Student: How does a nanobody grip a helical surface where greasy side chains lie among charged ones? My target is a Rap1a immunity protein domain-containing protein from Hyphomicrobiales, possibly just one domain of it.

Target: MPHLPRLSSGRSQALGLALSLLAGTQANAQSAGDVLDKMTPEQSTSYINGVVEGLAYARWLQDKPDRTGMACIYDWNYGDDAKANSRRLIAWLERHPDKPVGALVHTLIKKDCGA

Starting nanobody: EVQLLESGGGLVQPGGSLRLSCAASGRTSTVKHMAWFRQAPGKERELVSEIILLGVIDYADSVKGRFTISRDNSKNTLYLQMNSLKPEDTAVYYCNAKKLSGGKLYSYWGQGTLVTVSS

Backbone model:
């Protein structure tokens, strides 16, 4: 296979001038705008909580066997300050509609729970 | 587009109760943030209560313990139960919704409903 640029999916037998490839359509993390504009309140809540719990598990994988960071993240989202933290997060998402939710959530969790 | 229509205002004696309703119509399925504001004559419009995503509810200090906000998503309706009303609660009450669309935050307002608390 000659090989000007690329790649090879079974997508095409087109001439090399058709860079139809593949550039992949991107697979993107959901932005704050996607979550706030295109989901129902129930869907948005589930997505955000899933992101937080994913970050908690990732923190445990980094720190194990120390559970302190993971516990801080769970308490951040479900503990006594959860409503204040949720208010901060929602305002943060509204101000940054073009950023991935994971990055925005991580920023606030890092501030309160460390790296 | 979101349209908001308030109802339930009226004249009530001090210590009385009223329940305000705000019927939302249009593209409401993604609305995350709804609120009640009020404006007394000669004063600036002020936040009374709001519901936002993740179950967060807030009240102005002047109404805590007396007013209760709630939202029924199946009816697309926001409520404000106002108990123990005082003359200083006299104002036009406005329903507000905020919605992100195309990366911008939009704010929608109803026409208002007058609440008068007077002997």
């Amino acid at each position: 296979m000659p090989h000007l640029p690329r790649l090879s999916s079974g997508r095409s037998q087109a001439l090399g001038l058709a860079l139809s490839l593949l550039a992949g359509t991107q697979a993107n993390a959901q932005s704050a705008g996607d979550v706030l504009d295109k989901m129902t309140p129930e869907q948005s809540t589930s997505y955000i909580n899933g992101v937080v719990e994913g970050l908690a598990y990732a923190r445990w994988l980094q720190d194990k066997p120390d559970r302190t960071g993971m516990a801080c993240i769970y308490d951040w989202n479900y503990g006594d300050d959860a409503k204040a933290n949720s208010r901060r997060l929602i305002a943060w998402l509204e101000r940054h509609p073009d950023k991935p939710v994971g990055a925005l959530v991580h920023t606030l969790i890092k501030k309160d729970c460390g790296a | 587009e979101v349209q908001l229509l308030e109802s339930g205002g009226g004249l009530v004696q001090p210590g009385g109760s009223l329940r305000l309703s705000c019927a939302a119509s249009g593209r409401t399925s993604t609305v995350k943030h709804m609120a009640w504001f009020r404006q007394a004559p000669g004063k600036e419009r002020e936040l009374v209560s709001e519901i936002i995503l993740l179950g967060v509810i807030d009240y102005a200090d002047s109404v805590k313990g007396r007013f209760t906000i709630s939202r029924d998503n199946s009816k697309n309706t926001l409520y404000l139960q106002m108990n123990s009303l005082k003359p200083e609660d006299t104002a036009v009450y406005y329903c507000n919704a905020k919605k992100l669309s195309g990366g911008k935050l939009y704010s929608y307002w109803g026409q208002g409903t007058l609440v008068t608390v007077s002997s």

Tutor: It has to cover the hydrocarbon while giving partners to any polar groups it buries. All structures here are computed, and each effect comes from a model's assessment of the interface rather than from measurement. Numbering runs sequentially along each chain, without an antibody scheme.

In the starting model, the binder's CDR1 lies against target residues L36 to P41. CDR2 covers a largely nonpolar patch including the target's I48 and I90, while binder E50 and D58 form salt bridges with target R87. CDR3 reaches target L36 and D37. Each round is compared with the template, the best design so far.

Student: What does S29A+I52F do to the binder?

Tutor: Predicted binding is greatly reduced. In the template, S29 of CDR1 grazes target M39, T40 and P41, and I52 of CDR2 rests on target R87 and I90. The variant has no reliable pose. A phenyl ring may crowd position 52, but the two substitutions cannot be judged separately.

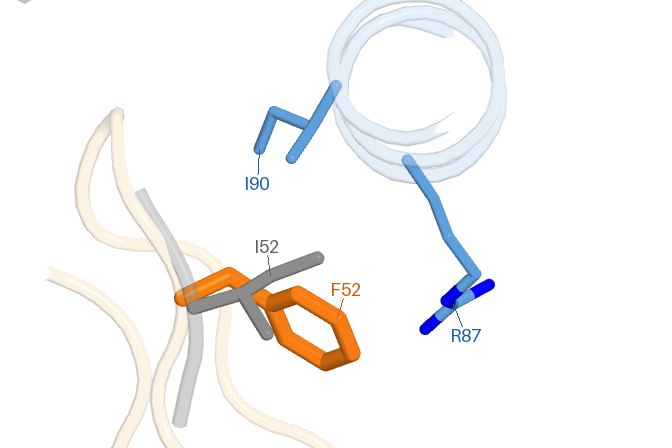
I52F beside target R87 and I90, with the old side chain in gray, the new one in orange and target residues in blue. Here and below, any dashes link polar atoms that lie close in one sampled model; a bond that most other predictions lack is treated as absent in the text.

Student: What about L53Y, in CDR2?

Tutor: It is predicted to be strongly deleterious. The leucine sits against target P41, S44 and I90, and with tyrosine the model cannot settle on a placement. Either the ring's bulk or its hydroxyl could be responsible.

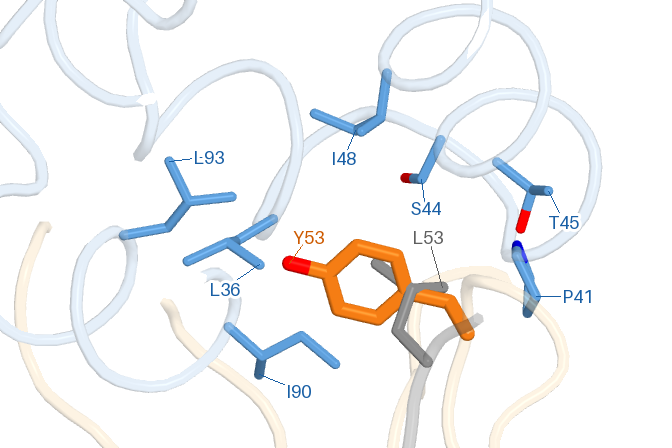
L53Y among target residues including P41, S44, I48 and I90.

Student: And T30F+K32Q, both in CDR1?

Tutor: The predicted effect is negative. T30 leans on target D37 and K38, while K32 lies along target L36 and P41 and hydrogen bonds to the backbone of L36 and M39. No dependable pose remains. Added bulk at 30 and lost charge at 32 are both plausible causes.

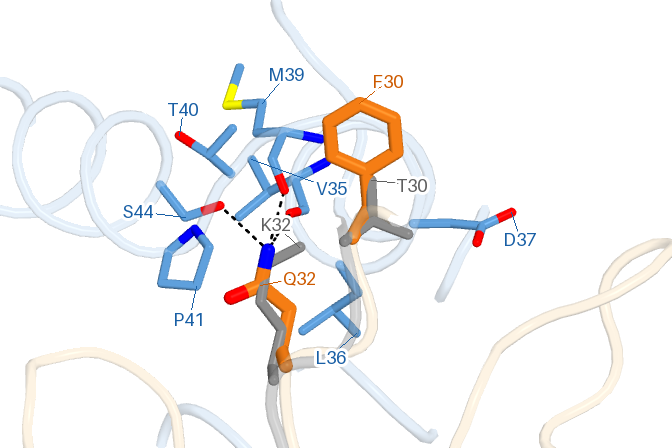
T30F+K32Q near target L36, D37, M39 and P41.

Student: How does G102S fare in CDR3?

Tutor: Predicted binding is essentially unchanged. The glycine's backbone hydrogen bonds to target D37, whereas serine only brushes that residue, so this bond appears dispensable. The starting design remains the template.

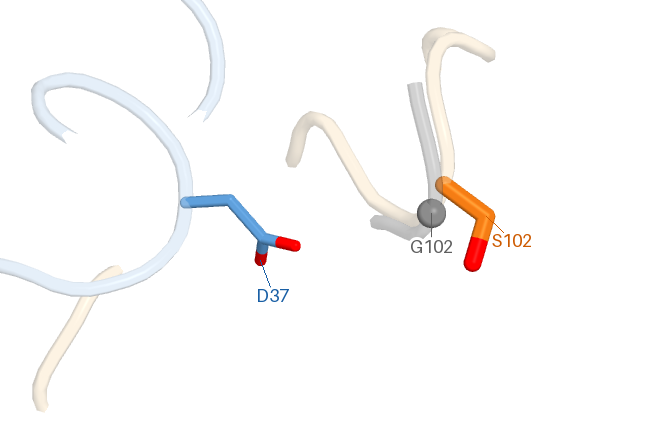
G102S next to target D37.

Student: What happens with L53F?

Tutor: It is predicted to be strongly beneficial, and it enters the template. Phenylalanine keeps the leucine's contacts with target P41, S44 and I90 and extends to L36 and I48. Binder I52 loses touch with target R87, but CDR1 engages further: T30 hydrogen bonds to the target's D37 backbone and meets M39, and K32 meets T40.

The ring seems to fill a hydrophobic hollow between helices. Since it fits, tyrosine's trouble probably lies in the hydroxyl, which is costly to bury without a partner.

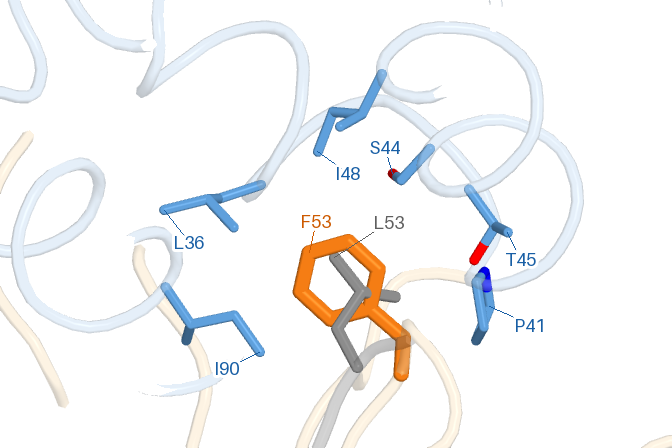
L53F with target L36, P41, S44, I48 and I90.

Student: What does V31S do in CDR1?

Tutor: The predicted effect is strongly negative. Valine makes only glancing contact with target P41, yet the serine variant cannot be placed with confidence. The contacts do not explain this; valine may support the loop's shape.

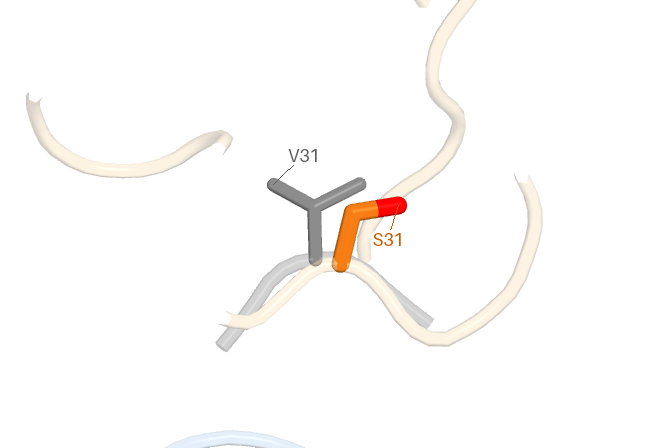
V31S, with no target residue close enough to be drawn.

Student: Suppose we combine T30I+L100I?

Tutor: Predicted binding is sharply reduced. Isoleucine 30 still touches target D37 and K38, but loses threonine's hydrogen bond to the D37 backbone and its contact with M39. In CDR3, isoleucine 100 keeps the leucine's contact with target L36 and adds E94, and binder V56 picks up target S86. More packing evidently need not help. The missing threonine hydroxyl is a suspect, though branching at 100 could also matter.

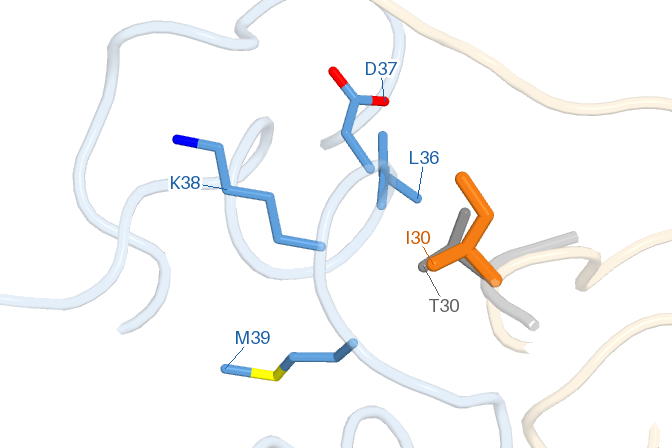
T30I beside target L36, D37, K38 and M39.

Student: How about K32F+D58W?

Tutor: That pair is predicted to be highly deleterious. Template K32 hydrogen bonds to the backbone of target V35, L36 and M39, and D58 in CDR2 pairs with target R87. Aromatic rings cannot reproduce those charged interactions, and no trustworthy pose emerges. Either change might be enough.

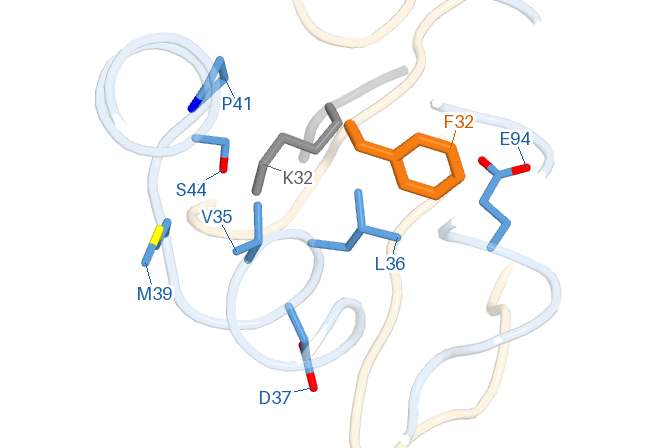
K32F, with the variant laid onto the template's pose, near target V35, L36, M39 and P41.

Student: And K32I by itself?

Tutor: The predicted effect is negative and large, with no convincing pose. Besides its backbone hydrogen bonds, lysine runs along target L36, T40, P41 and S44. Isoleucine offers hydrocarbon but no ammonium group. I infer that lysine's tip caps the exposed carbonyls where a target helix ends.

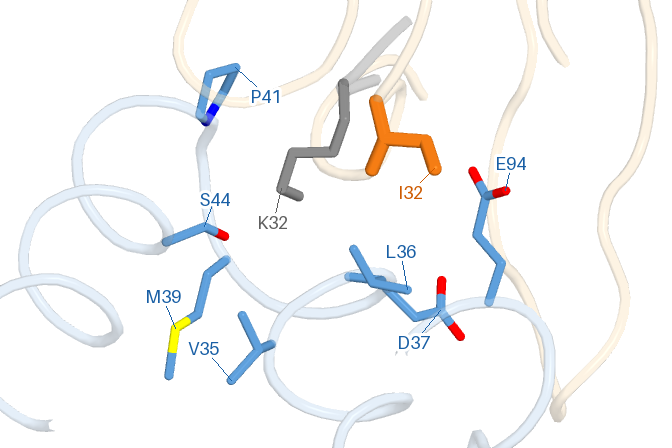
K32I, overlaid on the template's pose, beside target V35, L36, M39 and S44.

Student: What comes of S29R?

Tutor: Predicted binding is improved, so R29 joins F53 in the template. Serine only skimmed target M39, T40 and P41. Arginine hydrogen bonds to the target's K38 backbone and lies against T40, probably because its long, positive side chain can reach the same helix end.

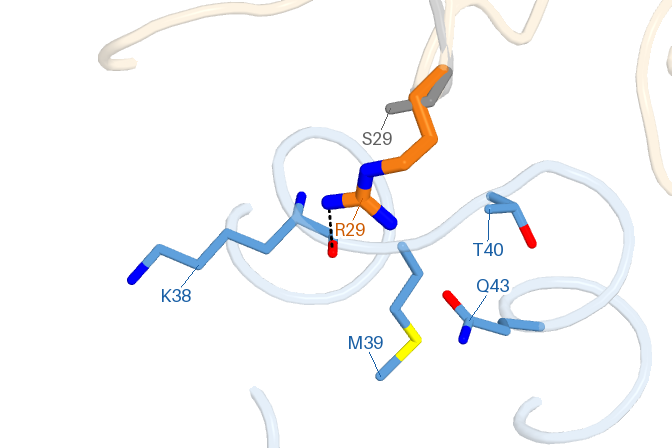
S29R near target K38, M39, T40 and Q43.

Student: What is the result of K32N?

Tutor: It is predicted to be severely deleterious. Asparagine hydrogen bonds to target S44 and the V35 backbone and still touches P41, but lysine's bonds to the L36 and M39 backbone disappear. Binder R29 also loses its bond to target K38, and F53 exchanges target I48 for V35. Polarity alone seems insufficient: both asparagine and isoleucine lack lysine's reach and charge.

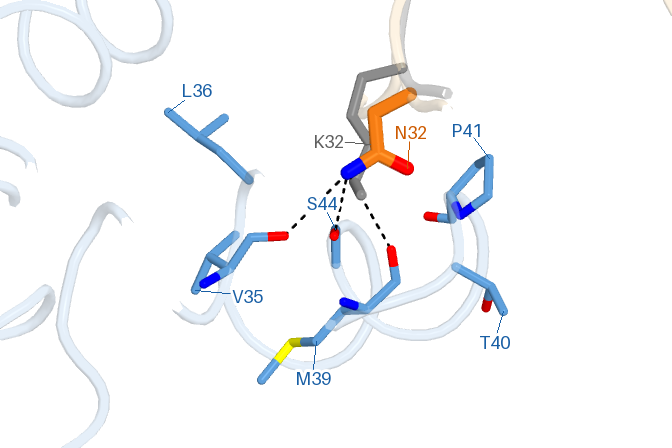
K32N among target V35, L36, M39, P41 and S44.

Student: What about I52A+G55K in CDR2?

Tutor: The predicted effect is positive, and both are carried forward. Isoleucine rested on target I90, which alanine scarcely reaches. Neither glycine nor lysine at 55 contacts the target consistently, while binder L105 in CDR3 now meets target E94. The loops may settle differently, but the contacts give no clear explanation, and neither substitution can take the credit alone.

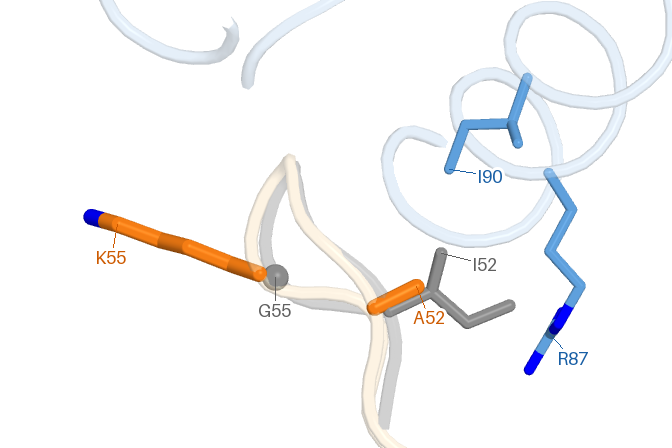
I52A+G55K, with target R87 and I90.

Student: How does D58Q+G103I turn out?

Tutor: Predicted binding is heavily reduced, and the pose becomes uncertain. Template D58 forms salt bridges with target K83 and R87, which uncharged glutamine cannot do. G103 in CDR3 hardly touches target P97, but isoleucine could strain a loop that needs glycine's flexibility. The pairing leaves the cause open.

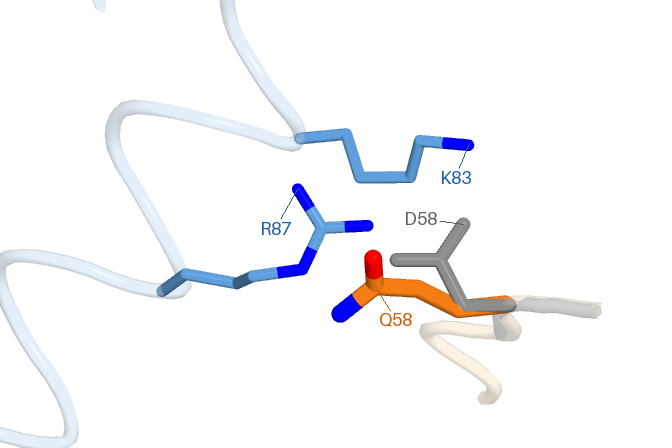
D58Q, superimposed on the template's pose, with target K83 and R87.

Student: And K32E+F53Y?

Tutor: Together they are predicted to be strongly deleterious, leaving no credible pose. Where lysine hydrogen bonds to target S44 and the backbone of V35, L36 and M39, glutamate would presumably present negative charge to carbonyl oxygens. Tyrosine adds a hydroxyl to the ring lying against target L36, P41, S44 and I90. Both concerns fit earlier rounds, though their shares are unknown.

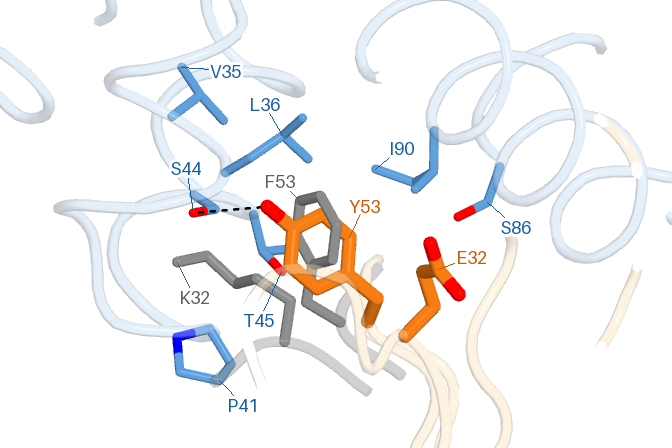
K32E+F53Y near target V35, L36, P41, S44 and I90.

Student: What does L100F do?

Tutor: It is predicted to be beneficial and becomes part of the template. Leucine touched target L36, and phenylalanine spans L36, E94 and P97. Isoleucine also reached E94 in a variant that fared poorly, so the flat ring's broader coverage, including the proline, may be what counts.

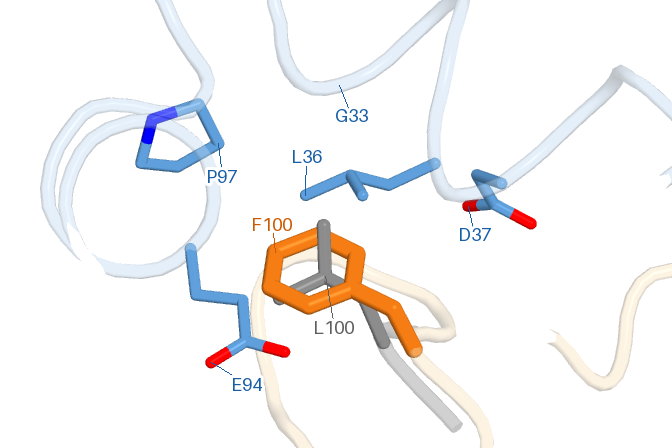
L100F with target L36, E94 and P97.

Student: And L54Y in CDR2?

Tutor: The predicted effect is negative. Tyrosine retains leucine's packing against target T45, I48, S86 and I90, adds N49 and L89, and hydrogen bonds to target N49 and N77, with a backbone bond to S86. Binder F53 gains target I48 and a backbone bond to T45. However, position 54 loses its own backbone bond to T45, and binder D58 no longer packs against target K83. The contacts do not readily account for the decline, though the larger ring may displace CDR2.

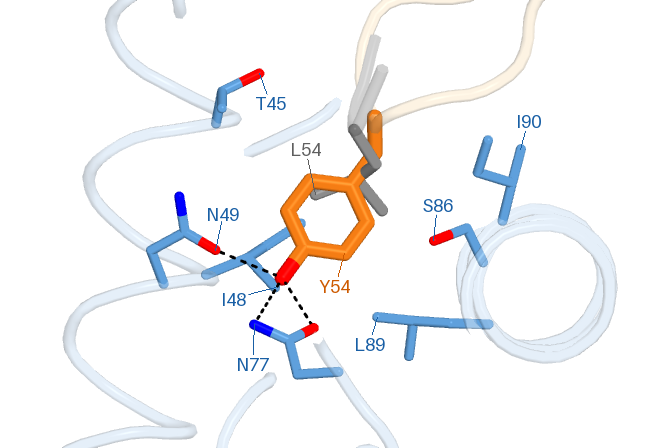
L54Y among target T45, I48, N49, N77, S86, L89 and I90.

Student: Which design comes out best overall?

Tutor: The one carrying S29R+I52A+L53F+G55K+L100F. Its predicted binding is greatly improved over the start, and its interface is modelled with confidence.

Final nanobody: EVQLLESGGGLVQPGGSLRLSCAASGRTRTVKHMAWFRQAPGKERELVSEIAFLKVIDYADSVKGRFTISRDNSKNTLYLQMNSLKPEDTAVYYCNAKKFSGGKLYSYWGQGTLVTVSS

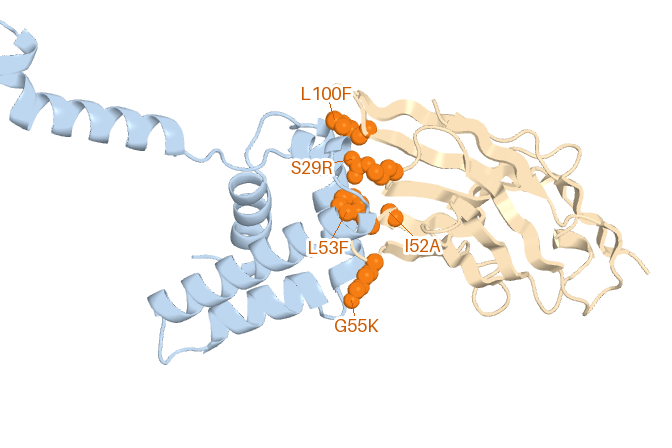
The final complex, with the target in pale blue, the binder in pale orange and side chains that differ from the start as orange spheres.

Student: So what does this target want from a binder?

Tutor: The predictions favor a hydrophobic center with hydrogen bond donors and charges around it. They prefer phenylalanine at binder position 53, against target L36, P41 and I90, leucine beside it at 54, and phenylalanine at 100, across target L36, E94 and P97. They also favor long, positive side chains, K32 and R29, that reach the target's backbone between V35 and M39.

The best model keeps binder E50 and D58 paired with target R87, D58 also paired with K83, and T30 against target D37 to M39, although none of these was changed alone. Binder position 52 can be small, at least alongside K55, and 102 tolerates serine.

The predictions argue against replacing K32, putting serine in place of V31, or placing tyrosine at 53 or 54, even where it adds contacts.